Side-chain swaps in a minibinder against an EthD domain protein

The target was an EthD domain-containing protein from Winogradskyella, possibly a single domain of it. Its site spanned helices, strands and adjoining loops, and was faced by two helices of a 70-residue minibinder. No binding measurements were used here; every structure and outcome is a prediction.

Target: MFKISVLYNNPENPSAFDAYYKEKHMPLVNQIEGLLNFELTRISSGPGGSPTDYYLLAELYFRDEEQMHESMGSPEGQATVDDLANFASAGVQIMVGKTVEW

Starting binder: QSSKIRILIAIYAAKERIKQMKKEKKKLRRLLEQGGSEEVKEELEEVEQKLKIMMAILEFWIVFFSYESQ

In silico complex, binder last:
Amino acid sequence: MFKISVLYNNPENPSAFDAYYKEKHMPLVNQIEGLLNFELTRISSGPGGSPTDYYLLAELYFRDEEQMHESMGSPEGQATVDDLANFASAGVQIMVGKTVEW
Amino acid sequence: QSSKIRILIAIYAAKERIKQMKKEKKKLRRLLEQGGSEEVKEELEEVEQKLKIMMAILEFWIVFFSYESQ
């Protein structure tokens, strides 16, 4: 499987970030065709309960590289990526990877 | 249309948005230097934050475009 990981920094206003994500961003994500799975993880701490710079991890799963390119290259995929500028102002990292089975 | 062409369009669209935001940033900096208000200062900070995200979006599409050639 192929995966896009989106790692968000702690926002200045967590309540506003969550509201926008739920009400505006999720509807865009839900329109992307070919998405096998979508996981959201709230990040609460680093090792041993230490502070972390990160707030949320979104993970988008695809069958293969071709499906990932078709899905994200679509108008719906592009709209989802473009929307990051509207709420992720504290910072975001976007990574592409392939799941491995060792 | 192939997914590669759509990704190239996304790259060009992101570059154009960055260009426009850099122009707005420059304009706001000049206004602030000329005795700008708190509103101008807040607008400049907002544009700077959005510019960082738009640059991350551009980097994503460039890497994404190159991934298939490996």

Each variant was built on the template, meaning the best design so far, and compared with it. All swaps were in the binder.

The first variant changed Q to D at position 49, F to Q at 60 and Y to F at 67, which was predicted to weaken binding. It could not be placed reliably on the target. Binder F60 had rested against target I4, V81 and I94, a greasy patch that probably suits glutamine poorly.

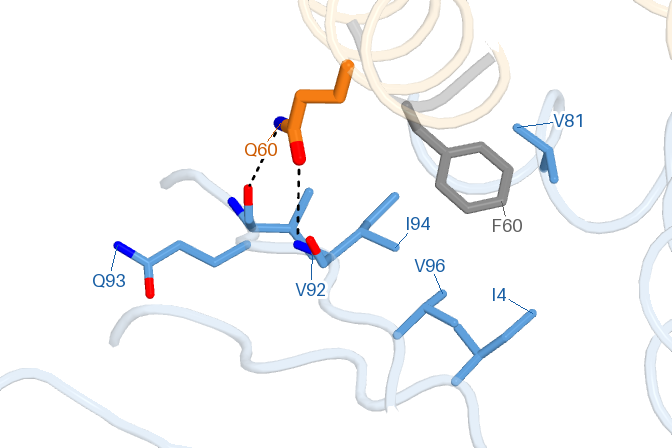
F to Q at 60 near target I4, V81 and I94, with the old side chain gray, the new one orange and target residues blue. Only one of the repeated predictions is pictured each time, with dashes for its possible hydrogen bonds; the text goes by what most predictions agree on, which may be fewer bonds.

Changing I to L at position 7, R to F at 17 and K to R at 50 came out worse in the model, with no dependable bound structure. Phenylalanine could not replace binder R17's salt bridge to target D82, though the swaps could not be judged separately.

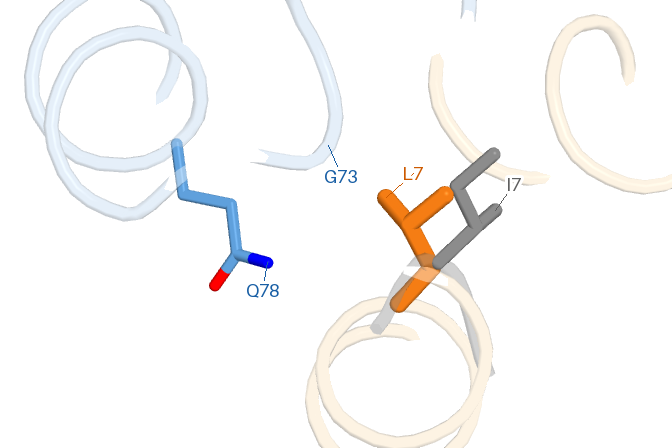
I to L at 7 near target G73 and Q78.

Relative to the template, R to M at position 6 with R to E at 17 seemed to leave predicted binding about the same. Binder M6 kept the backbone hydrogen bond to target Q78 and extended its contact from G73 to S74 and P75. The bridge to target D82 vanished, so it was either dispensable here or compensated. The template stayed.

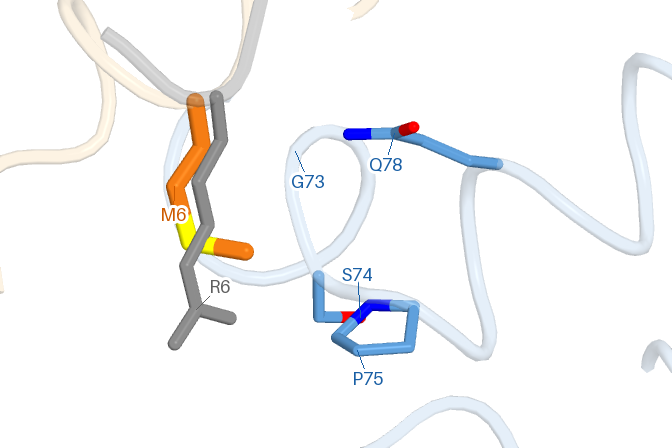
R to M at 6 near target G73, S74, P75 and Q78.

Swapping F to N at position 64 and Y to Q at 67 also left predicted binding roughly where it was, and neither was kept. Binder N64 gave up target M68 and M72 but made a backbone hydrogen bond with H69, while Q67 let go of target F2 and E65. Apparently neither original ring was essential.

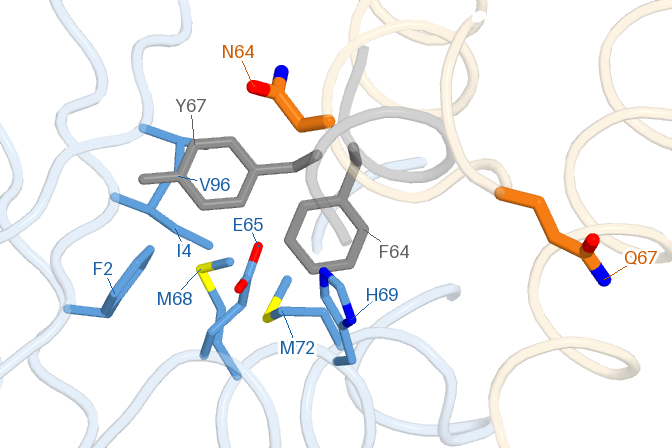
F to N at 64 and Y to Q at 67 near target F2, E65, M68, H69 and M72.

The computed result for F to N at position 60, F to W at 64 and Y to F at 67 was worse. The binding geometry became uncertain. A polar group at 60 or extra bulk at 64 could have been responsible.

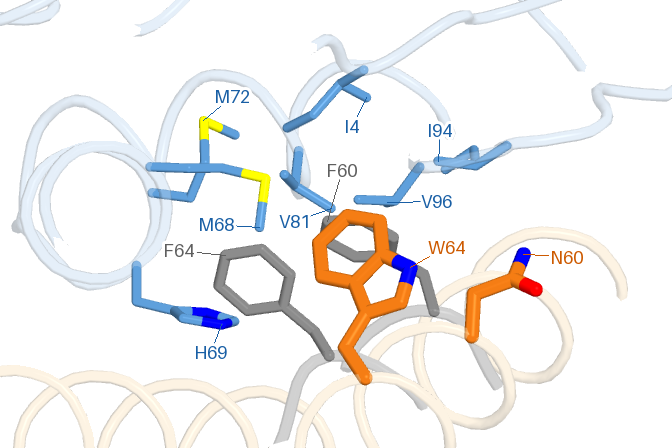
F to W at 64 and F to N at 60 near target I4, M68, M72 and V81.

Against the template, A to R at position 13 with F to L at 64 was predicted to favor the complex strongly. Alanine had made no lasting contact, whereas binder R13 hydrogen-bonded to target Q78 and formed a salt bridge with D82. Binder L64 stayed against target M68, H69 and M72, and binder F60 gained M72 and V96. Added polar pairing and a better nonpolar fit may both have helped. Both swaps entered the template.

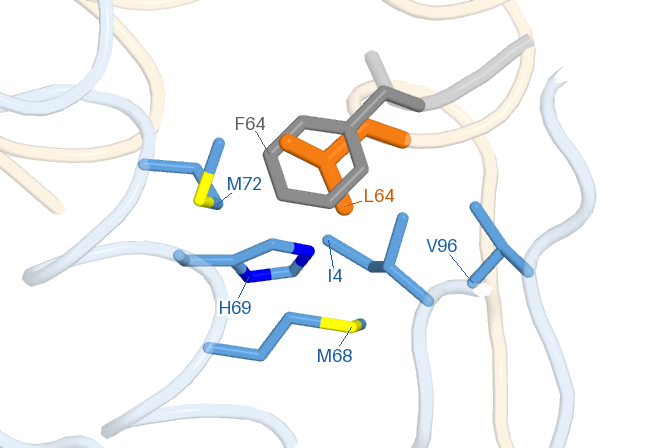
F to L at 64 near target M68, H69, M72 and V96.

Putting R to H at position 17, I to M at 53 and S to R at 69 into that template lowered predicted binding sharply. Binder H17 lost the bridge to target D82, M53 lost S89, and R69 lost F2. No single loss clearly explained a drop that large.

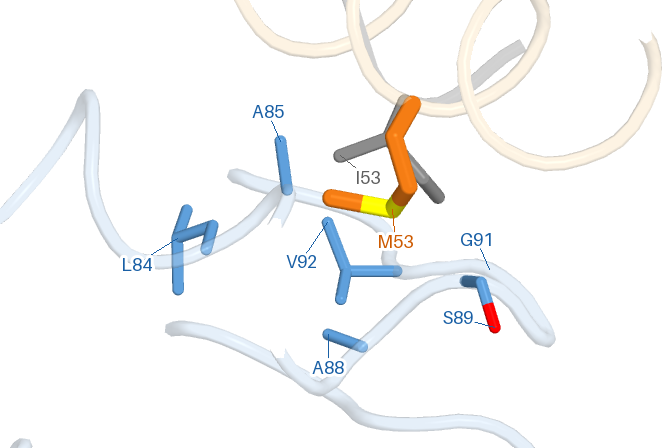
I to M at 53 near target L84, A85, A88 and S89.

R to E at both positions 6 and 17, plus I to L at 57, modelled far worse. Binder E6 and L57 kept their predecessors' contacts, but E17 lost target D82. Two charge reversals near an acidic residue may have been costly, although E17 had been tolerated in an earlier combination.

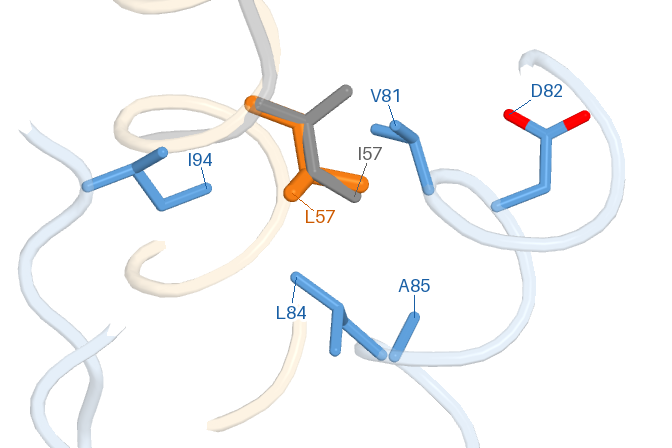
I to L at 57 near target V81, D82 and L84.

Relative to the template, I to Y at position 7, E to K at 42 and Y to R at 67 favored the complex in the prediction. Isoleucine had simply leaned on target H69; binder Y7 added hydrogen bonds to that residue, including its backbone, and reached G73. Binder R67 traded target V96 and G97 for a salt bridge with E65 while retaining F2. Position 42 made no steady contact either way. The new polar pairs plausibly drove the gain, and all three swaps were carried forward.

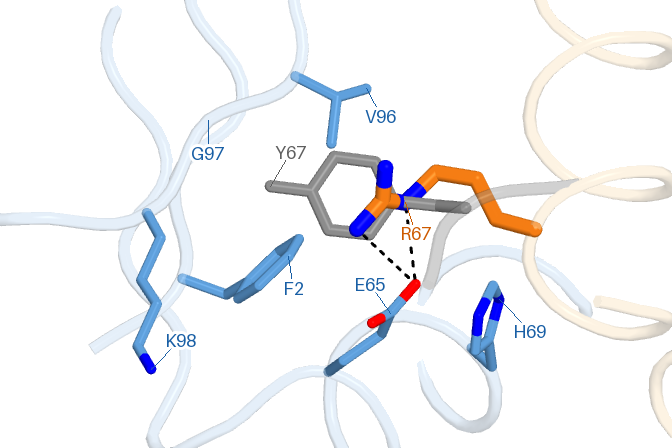
Y to R at 67 near target F2, E65 and V96.

In this template, Q to K at position 49 with I to L at 57 left expected binding about unchanged. Binder K49 added a salt bridge to target E12, and L57 exchanged target D82 for L84 while holding V81. An exposed bridge may earn little because water competes for both charges. Neither swap was retained.

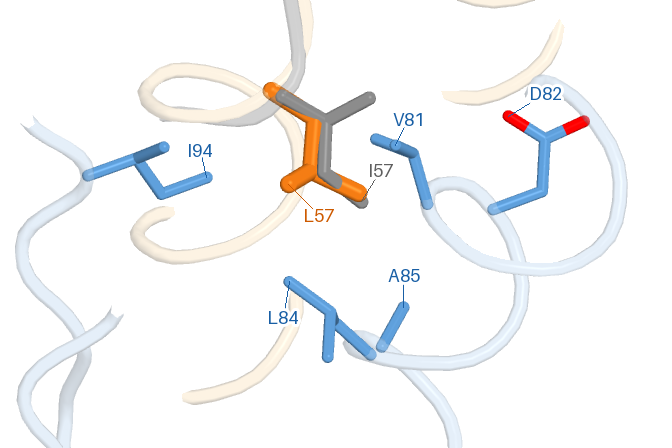
I to L at 57 near target V81, D82 and L84.

The prediction for R to L at position 6 and L to S at 64 was worse. Binder L6 preserved the contacts with target G73 and Q78, but S64 lost M68 and only grazed H69. Serine was probably too short to cover the methionine.

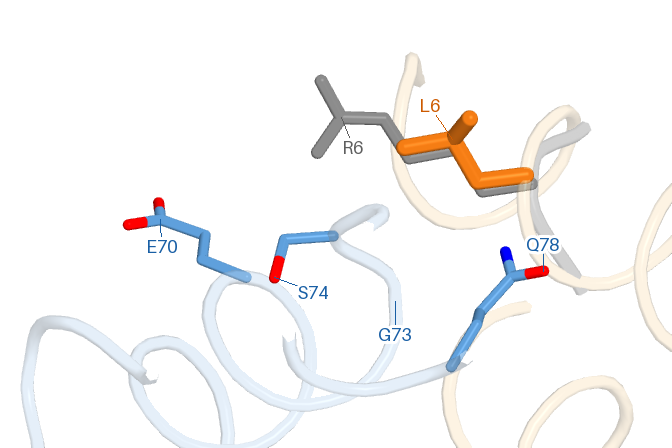
R to L at 6 near target G73 and Q78.

Compared with the template, I to M at position 57 and L to A at 64 strongly disfavored the modelled complex. Binder M57 kept target V81 and D82 and added L84, while A64 fell short of M68. That again suggested a gap at 64, without clearing the methionine swap.

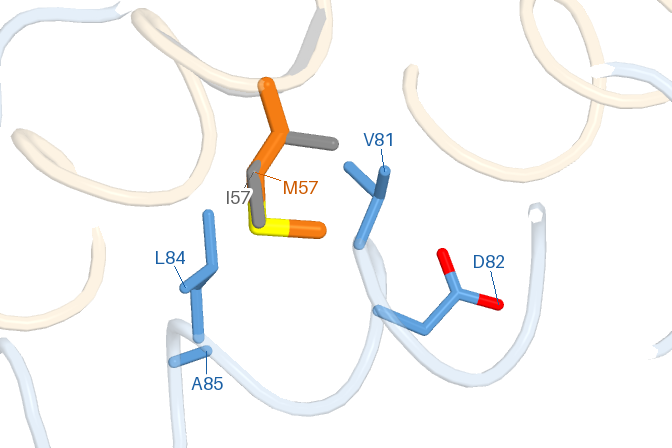
I to M at 57 near target V81, D82 and L84.

Introducing R to H at position 6, Y to M at 7 and F to Y at 60 shifted predicted binding far downward and left no trustworthy placement. Methionine lacked the hydrogen-bonding hydroxyl of binder Y7, and tyrosine at 60 would have brought a hydroxyl into the target's nonpolar patch. Either could have mattered.

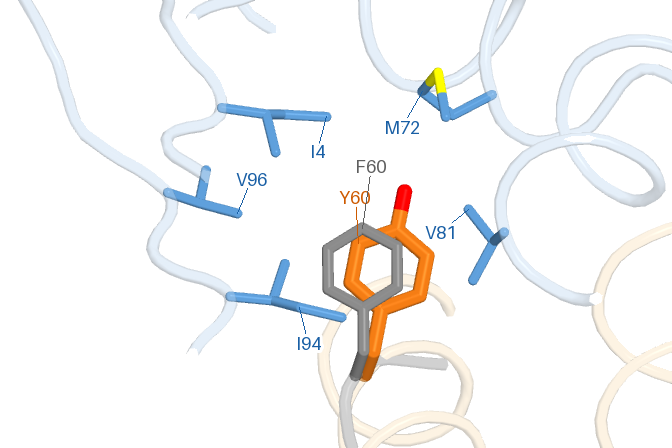
F to Y at 60 near target I4, M72, V81 and I94.

Q to Y at position 49 with L to T at 64 was computed to be far worse. Binder Y49 still met target S89, but T64 only brushed M68 and H69. Threonine is shorter and more polar than leucine, and its branching suits helices less well, which may have contributed.

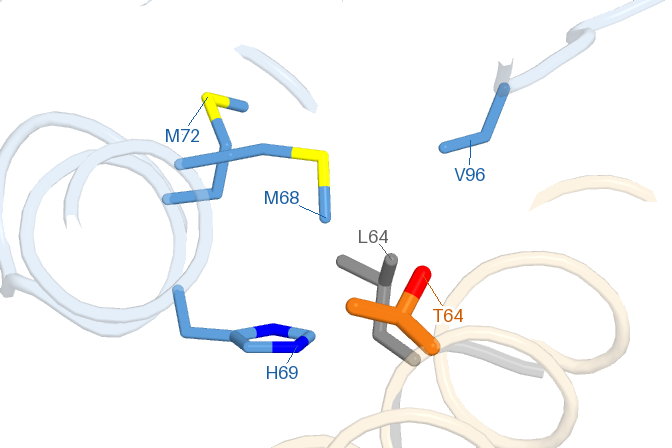
L to T at 64 near target M68, H69 and M72.

Against the template, I to S at position 53, A to V at 56 and R to W at 67 was much less favorable in the prediction. Binder I53 had covered target L84, A85, A88, S89, G91 and V92; serine held only A85, hydrogen-bonding to its backbone. Binder V56 took over part of that surface, while W67 lost the bridge to target E65. The new contacts apparently could not repay those losses.

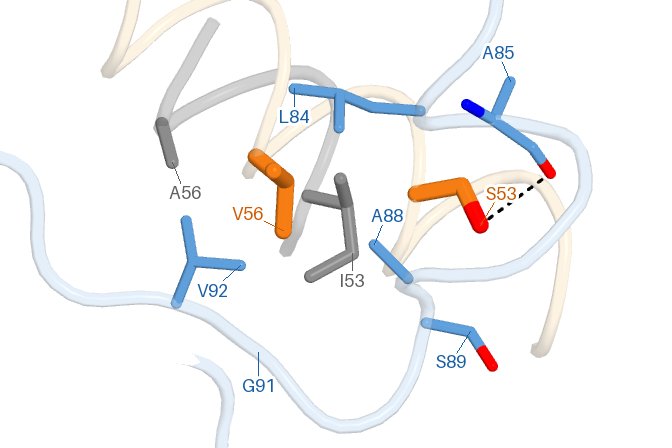
I to S at 53 and A to V at 56 near target L84, A85, G91 and V92.

Changing I to Y at position 53 and L to Y at 64 cut predicted binding heavily, and the model settled on no convincing arrangement. The rings may have crowded the spots beside target A85 and M68 where the aliphatic side chains had sat.

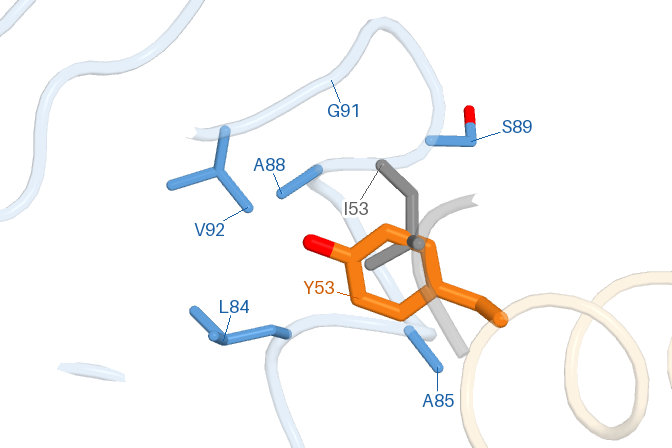
I to Y at 53 near target L84, A85, A88 and V92.

The best design carried Y7, R13, K42, L64 and R67. It was predicted to bind far better than the start, with a confidently modelled interface.

Final binder: QSSKIRYLIAIYRAKERIKQMKKEKKKLRRLLEQGGSEEVKKELEEVEQKLKIMMAILEFWIVLFSRESQ

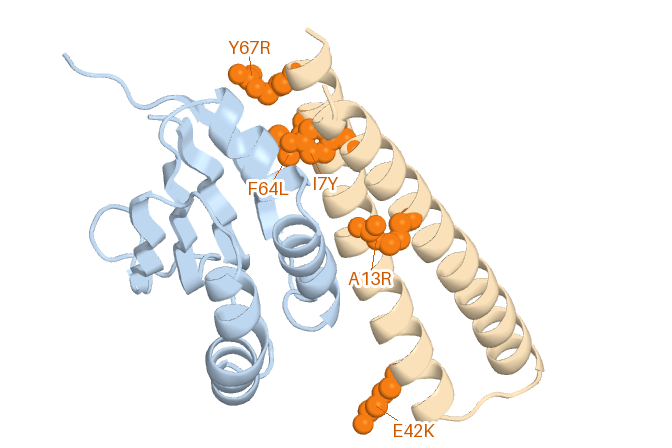
The final complex, with the target pale blue, the binder pale orange and side chains that differ from the start as orange spheres.

The predictions favored a nonpolar center on the binder's second helix: I53 over the target surface from L84 to V92, I57 and the untested W61 against target V81, F60 on target I4, M72, V81 and I94, and L64 on target M68. Around it they favored binder Y7 hydrogen-bonding to target H69, R13 and R17 pairing with target D82, and R67 pairing with target E65.

They argued against polar groups at binder position 60, against replacing isoleucine at 53, and against very small or very bulky residues at 64, although asparagine there was tolerated early on. Methionine at 6, lysine at 49 and leucine at 57 appeared acceptable. Since swaps always came in groups, each of these preferences remains an inference.